Side-chain replacements in a nanobody against HcpC

The target is beta-lactamase HcpC from an unclassified Pseudoalteromonas, possibly a single domain of the protein. The binder is a nanobody (VHH), numbered sequentially along its chain rather than by an antibody scheme. All structures and outcomes here are computed predictions, with no experiment behind them.

Target sequence: MLEQNPELTPETQALIEKAQRGDADAQCNLGLMYINGQGVAQSDEKAVEYYHLAAEQGNALGQCNLGVMYKRGKGVAQSDEKAVKYYQLAAGQGNALGQCNLGVMYERGKGVAQSDESG

Starting design: EVQLQASGGGLVQAGGSLRLSCAASGRSLSLYTTAWFRQAPGKEREFVTAINSNGSSTSYTDSVKGRFTISRDNAKNTVYLEMNSLKPEDTAVYYCATQPDGYFGLSQDENDYDYWGQGTQVTVSS

Computed backbone of the complex, before any changes:
């Protein structure tokens, strides 16, 4: 059963329906709305669910955002190693934000060997 | 690694103005959201304002809205905070911080920021 929330604005409901039909950009947008409690009740767990759906479709922003959820332990058990793996997937697609996030992890020695040369 | 240098603080009378700068070295801020936080004596550090990497989105805490303006100059690798109509309540150490774009929007949670500058003191006398 796809999720419905009858108290939503028409715009938010349309976004949810688009995300439920598999639109990866809509899934990322909805994940951000859940993070901020914007248009929906705040929920890190629901944000993770939608970012995971986008990431499974190879959406690089979804992969980056899921990496952040693992880095911060929001809606999932904290894991620098899993954060790095999702950043690597995005970076492997040539996504500049994924490369930037992966660079941060190297510079700070999180889930990887620390590198002074990453800057 | 990103190093941030916050500067421009000082002593100013209420109603006055100051401009803070957050200059970055080591890496370009072109993919980073930059925020200002402040900590008044005896208080927790609080969010003030943030700007995304290309300046298309900004956010302000309610108490500074209309008085403070955040901006960026990516060619100079610097983010600015223009503070007008300063009040004694604005007295604090001001910190700049960055994180890569695309995370929690313009997050107000200090724990979401990866790199921090040393603070610059702003003192507003009545």
């Amino acid at each position: 059963m796809l999720e419905q929330n009858p108290e939503l604005t028409p715009e938010t409901q349309a976004l949810i329906e688009k995300a439920q039909r598999g639109d990866a950009d809509a899934q990322c947008n909805l994940g951000l709305m859940y993070i901020n409690g914007q248009g929906v009740a705040q929920s890190d767990e629901k944000a993770v669910e939608y970012y995971h759906l986008a990431a499974e479709q190879g959406n690089a922003l979804g992969q980056c955002n899921l990496g952040v959820m693992y880095k911060r332990g929001k809606g999932v058990a904290q894991s620098d190693e899993k954060a790095v793996k999702y950043y690597q997937l995005a970076a492997g697609q040539g996504n500049a934000l994924g490369q930037c996030n992966l660079g941060v992890m190297y510079e700070r020695g999180k889930g990887v060997a620390q590198s002074d040369e990453s800057g | 690694e990103v190093q941030l240098q916050a500067s421009g603080g000082g002593l100013v009378q209420a109603g006055g103005s100051l401009r803070l700068s957050c200059a970055a070295s080591g890496r370009s801020l072109s993919l980073y959201t930059t925020a200002w936080f402040r900590q008044a004596p005896g208080k927790e550090r609080e969010f003030v304002t943030a700007i995304n990497s290309n300046g298309s989105s900004t956010s302000y805490t309610d108490s500074v809205k209309g008085r403070f303006t955040i901006s960026r100059d990516n060619a100079k690798n610097t983010v600015y905070l223009e503070m007008n109509s300063l009040k004694p309540e604005d007295t604090a150490v001001y910190y700049c911080a960055t994180q890569p774009d695309g995370y929690f929007g313009l997050s107000q949670d200090e724990n979401d920021y990866d790199y921090w500058g040393q603070g610059t003191q702003v003192t507003v006398s009545s």

The starting design lies against the target's helices, mainly through CDR1 and CDR3. In CDR1, R27 forms a salt bridge with target E107, L31 rests on target A96 and C100, and Y32 also meets C100. In CDR3, P100 sits against target C100, N101 and V104, the backbone of G102 hydrogen-bonds to target N65, and Y103 leans on target V68. Binder D109, D112 and D114 face a basic patch formed by target K71, R72 and K74. Binder Y115 hydrogen-bonds to target E107, which framework residue E1 also touches.

Each mutant is built on the template, meaning the best design so far, and is compared with it. Replacements are always in the binder.

1. In silico, the Y115->K mutant's affinity falls far below the template's. This CDR3 tyrosine donates a hydrogen bond to target E107. Lysine could in principle pair with that glutamate, but the mutant cannot be placed reliably on the target. Opposite charge is apparently no substitute for the phenol ring.

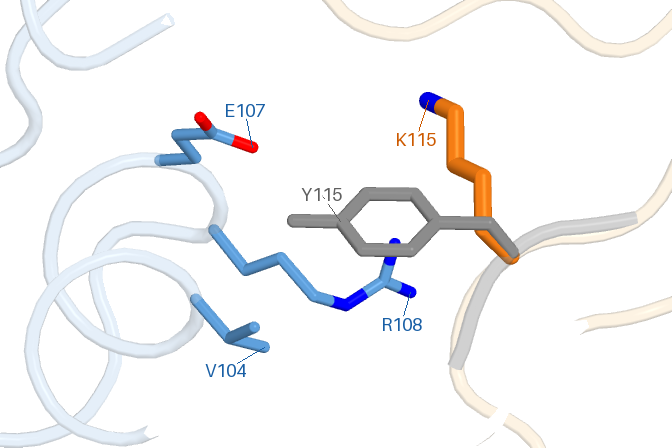
Y115->K laid onto the earlier design's pose near target V104, E107 and R108, with the old side chain gray, the new one orange and the target's residues blue. Here and below, any dashes link polar atoms that lie close in one sampled model; the discussion ignores those that don't recur across predictions.

2. P100->L on the binder: predicted binding is sharply down. The proline lies against target C100, N101 and V104, and with leucine the model finds no dependable binding position. Proline is compact and restricts the backbone, so CDR3 may need its shape more than it needs extra hydrophobic bulk.

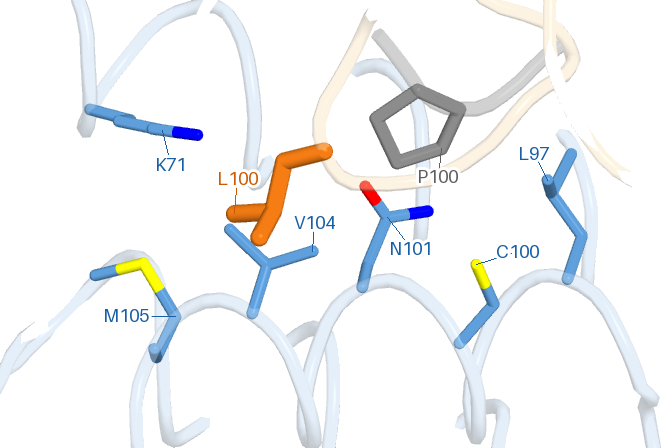
P100->L laid onto the earlier design's pose, among target residues including C100, N101 and V104.

3. Introducing D101->Y is expected to lower binding greatly. This CDR3 aspartate only grazes target L97, and the tyrosine mutant has no trustworthy pose. So faint a contact does not explain the loss, though a large ring might crowd the site or disturb the loop.

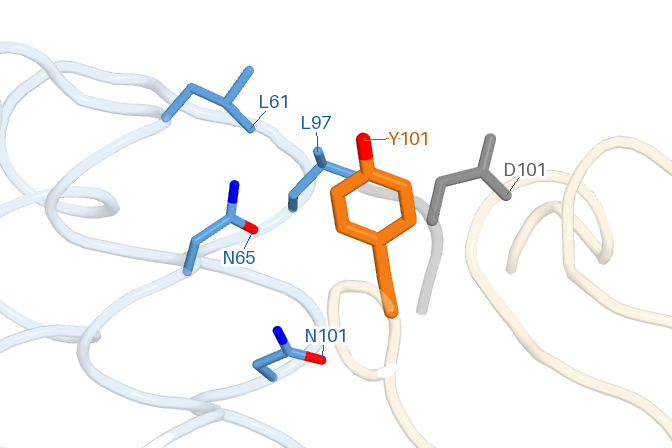
D101->Y beside target L61, N65, L97 and N101.

4. The model suggests that Y32->F strengthens binding. The CDR1 tyrosine touches target C100, while phenylalanine reaches V104 as well. Removing the hydroxyl plausibly suits this nonpolar patch. CDR3 also gains contacts, with Y103 meeting target L61 and F104 meeting target Y51 and N65. This mutant becomes the template.

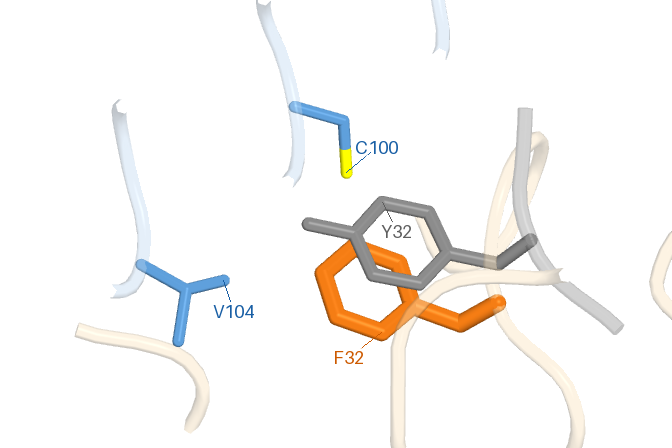
Y32->F beside target C100 and V104.

5. The computed outcome for Y103->P/G105->P, with the template as the point of comparison, is a gain. In this template, binder Y103 lies on target L32, L61 and L97, whereas the proline settles against I35, N65 and V68. Position 105 skims target N36 both before and after. Between them, F104 trades target Y51 and N65 for R72 and K74. The prolines may stiffen CDR3 in a useful shape, although neither can be credited alone. Both are carried into the new template.

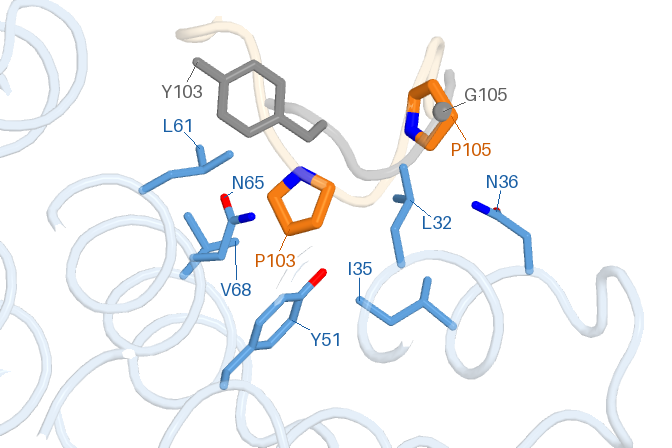
Y103->P/G105->P with target L32, I35, N36, Y51, L61, N65 and V68.

6. Following Y115->H, the modelled complex shows impaired binding. The tyrosine now rests on target V104 as well as bonding to E107. Histidine keeps the hydrogen bond but loses V104, and the backbone hydrogen bond between binder E1 and target E107 disappears. The side-chain bond alone seems insufficient, so Y115 stays.

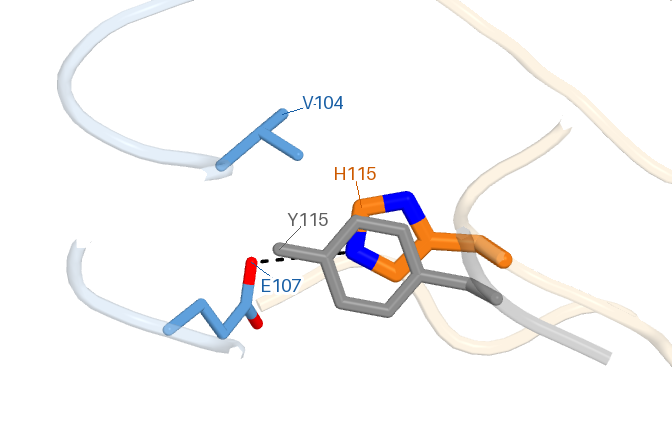
Y115->H next to target V104 and E107.

7. For P103->F/F104->D, computed affinity drops far below the template's. Phenylalanine at 103 keeps the proline's contacts and adds target M69. At 104, however, a ring spread across target I35, V68, M69, R72 and K74 gives way to an aspartate that merely brushes R72. Binder D114 gains a salt bridge to target R108, but stripping the cover from a hydrophobic surface probably outweighs it. The pair is discarded.

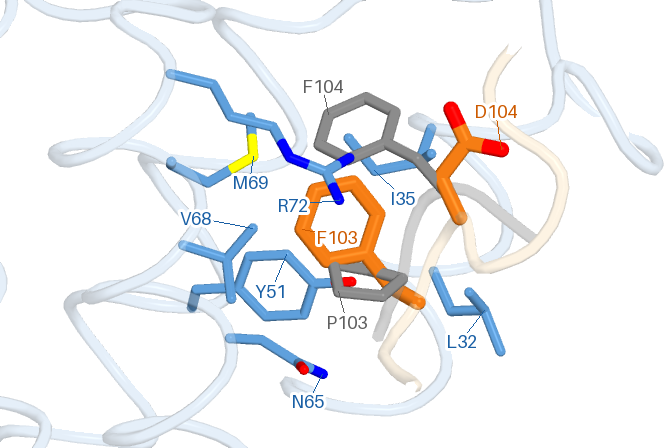
P103->F/F104->D among target residues including I35, V68, M69 and R72.

8. F32->W/P100->I on the binder: modelled binding is down by a wide margin. Tryptophan still touches target C100 and V104, and isoleucine still touches target C100, N101 and V104, so the contacts do not explain the result. Two larger side chains may crowd the same patch, or the loop may miss its proline. Neither replacement is kept.

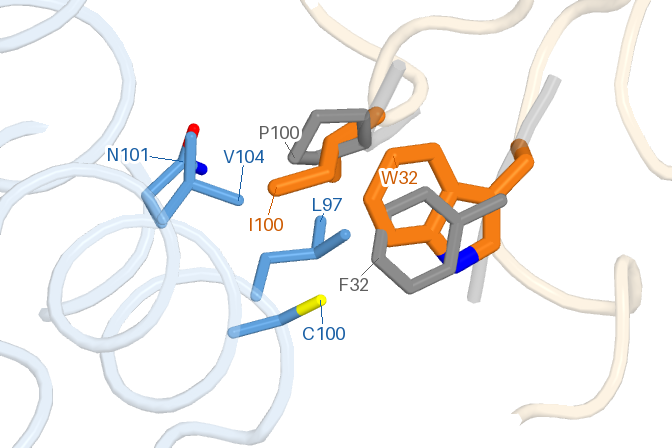
F32->W/P100->I against target L97, C100, N101 and V104.

9. Introducing F104->Y/Y115->Q is predicted to lower binding. Tyrosine at 104 gains a hydrogen bond to target D44 but leaves V68. Glutamine at 115 makes no lasting contact, giving up target V104 and E107, and binder E1 also loses its bond to E107. New contacts from binder P103 to target Y51 and from binder D114 to target R108 do not make up the difference. The earlier mutants make position 115 a likely cause, but the effects are not separated here. The template stands.

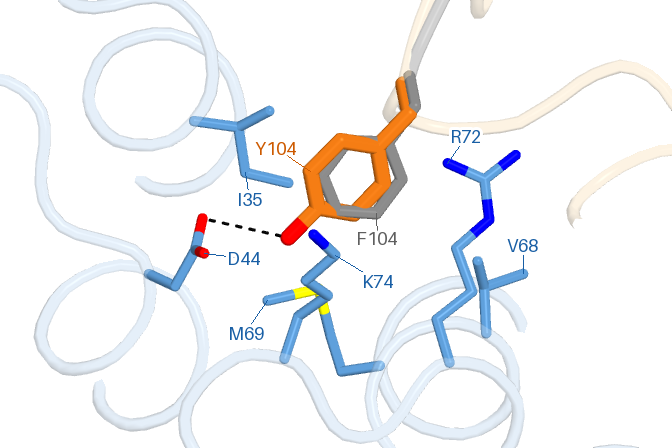
F104->Y with target I35, D44, V68, M69, R72 and K74.

10. The prediction is that D101->G/D112->N weakens binding. Position 101 has little contact with either side chain. In CDR3, D112 forms a salt bridge with target R72, and neutral asparagine stays alongside without that charge pairing. The loop also shifts: binder P103 leaves target I35, N65 and V68 for L32, while F104 gains target L32 and Y51. The lost bridge, a looser backbone or both could be responsible, and both aspartates are retained.

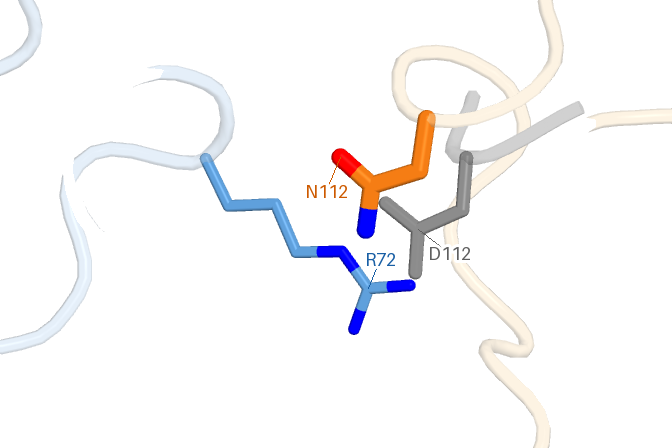
D112->N beside target R72.

11. The modelled outcome for P100->E, set against the template, is a large loss. Glutamate turns toward target V68, K71 and R72 and forms salt bridges with the two basic residues. It keeps target N101 but abandons C100 and V104. As with leucine, the proline's compact fit or its hold on the backbone seems to matter more than what the new side chain offers. P100 stays.

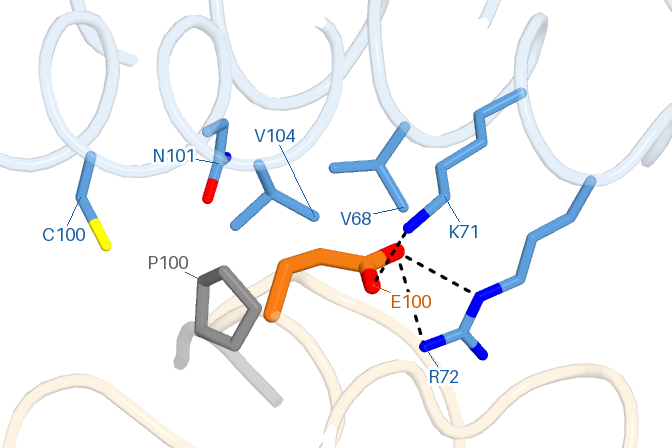
P100->E with target V68, K71, R72, C100, N101 and V104.

12. Following P103->F, the complex shows reduced binding in the model. The new ring adds target Y51 and M69 to the proline's contacts, but its neighbour F104 loses target I35, V68 and M69. The two rings appear to compete for one surface, and the proline is kept. This loss is milder than in mutant 7, suggesting that F104->D did additional harm there.

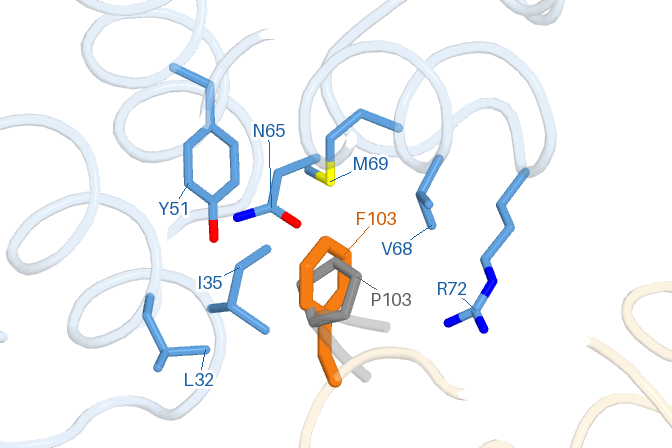
P103->F among target residues including I35, Y51, V68 and M69.

13. In silico, the L31->N mutant's affinity declines relative to the template. This CDR1 leucine covers target A96, L97 and C100, and asparagine no longer reaches A96. A polar amide is probably a poor match for such a nonpolar patch, so leucine remains.

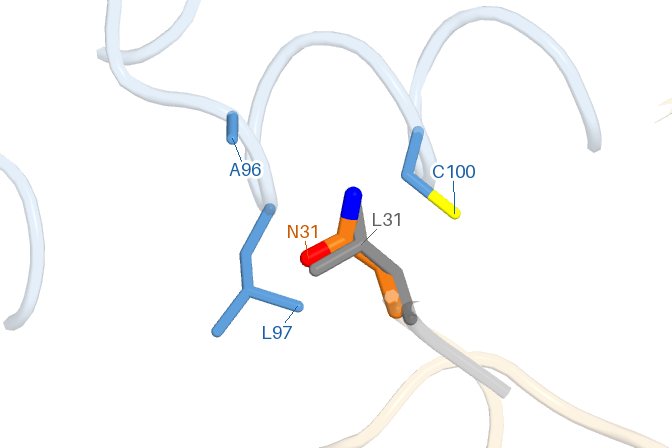
L31->N facing target A96, L97 and C100.

14. Y115->W on the binder: predicted binding is far down. Tryptophan makes only glancing contact with target V104 and E107, and the hydrogen bond is gone. Binder L31 also comes away from target A96 and C100, although P103 gains target Y51. The larger ring may unsettle the fit as far away as CDR1, and it is not adopted.

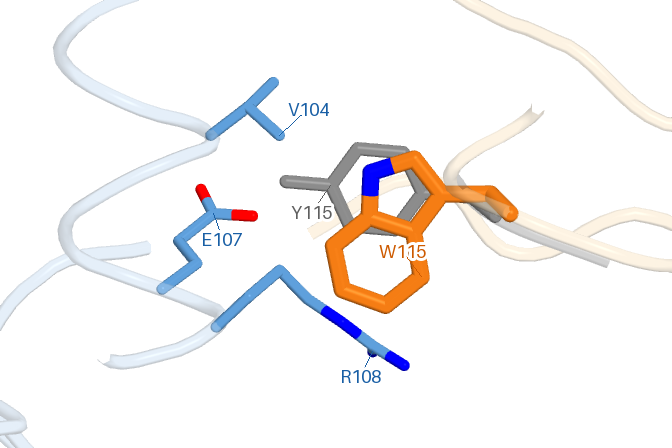
Y115->W near target V104, E107 and R108.

15. Introducing Y115->L is expected to cut binding sharply. Leucine holds neither target V104 nor E107, and the bond from binder E1 to E107 is again lost. Hydrophobic character alone appears inadequate. Tyrosine, which stays, seems to have both the reach to cover the valine and a hydroxyl placed for the glutamate.

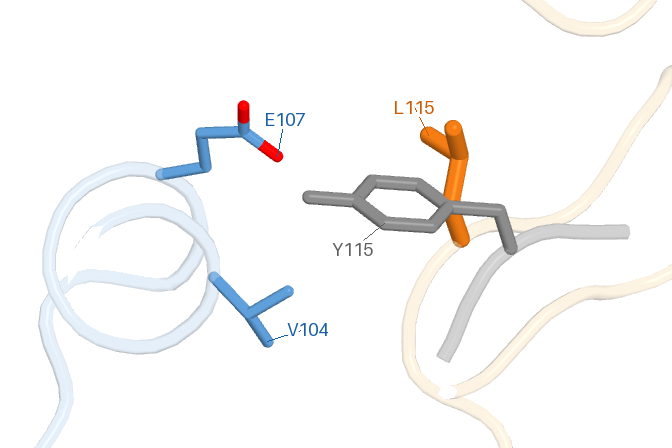
Y115->L beside target V104 and E107.

16. The model suggests that F32->Y/F104->L leaves binding about unchanged. Restoring tyrosine at 32 gives up target V104, and binder Q99 loses a hydrogen bond to target R72. Leucine at 104 touches the same target residues as phenylalanine: I35, V68, M69, R72 and K74. An aliphatic side chain thus seems tolerable there and might even offset the reversal at 32, though it is not tried alone. The template is unchanged.

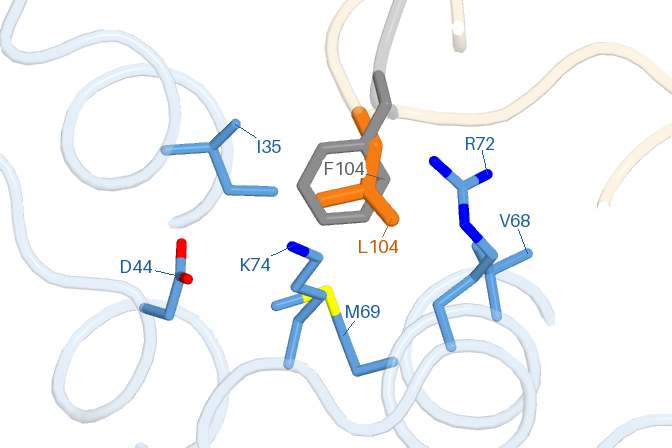
F104->L among target residues including I35, V68, M69, R72 and K74.

17. The predicted outcome for G102->T, compared with the template, is a gain. This CDR3 glycine has no persistent target contact in the template, whereas threonine rests against target V68. The loop resettles around it. Binder D101 now lies on target L97, P103 releases target I35 and V68, and F104 leaves target R72 for L32 and Y51. A small branched side chain plausibly fills a gap and limits backbone motion. The replacement is kept.

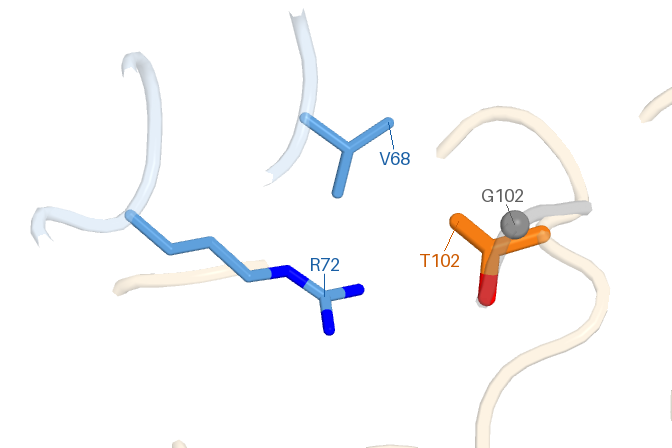
G102->T next to target V68 and R72.

The best design overall is mutant 17, which carries Y32->F/G102->T/Y103->P/G105->P. It is predicted to bind far better than the starting design, and its interface is modelled with confidence.

Final design: EVQLQASGGGLVQAGGSLRLSCAASGRSLSLFTTAWFRQAPGKEREFVTAINSNGSSTSYTDSVKGRFTISRDNAKNTVYLEMNSLKPEDTAVYYCATQPDTPFPLSQDENDYDYWGQGTQVTVSS

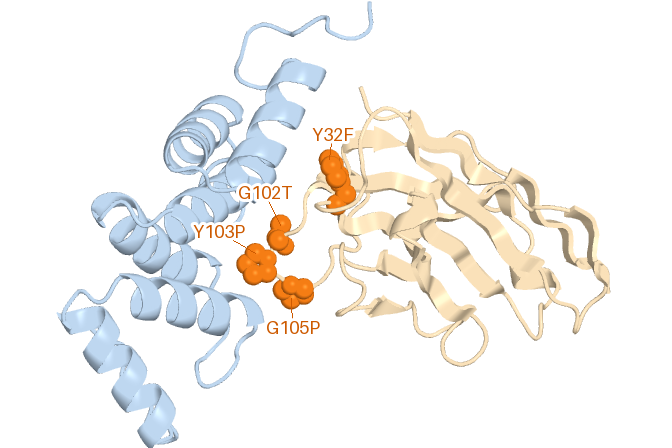
The whole final complex, with the target pale blue, the binder pale orange and the side chains that differ from the start shown as orange spheres.

Against this target, the predictions favor close nonpolar packing on two patches. The first, around target A96, L97, C100 and V104, suits leucine at binder position 31, phenylalanine at 32 and proline at 100. The second, around target L32, I35, Y51, V68 and M69, suits a large hydrophobic side chain at binder 104, with a small branched threonine at 102 and the proline pair at 103 and 105.

The favored design also meets the target's charges. Binder D112 and D114 pair with target R72 and K71, binder Q99 hydrogen-bonds to R72, and binder R27 pairs with target E107, although D114, Q99 and R27 are never varied. Position 115 calls for tyrosine, which spans target V104 and E107 as none of the tested alternatives does.

The predictions argue against replacing binder P100 or Y115, placing a bulky ring at 101, crowding F104 with a phenylalanine at 103, or putting asparagine at 31 or aspartate at 104. They also suggest that a new salt bridge is a poor trade when it costs packing on either nonpolar patch.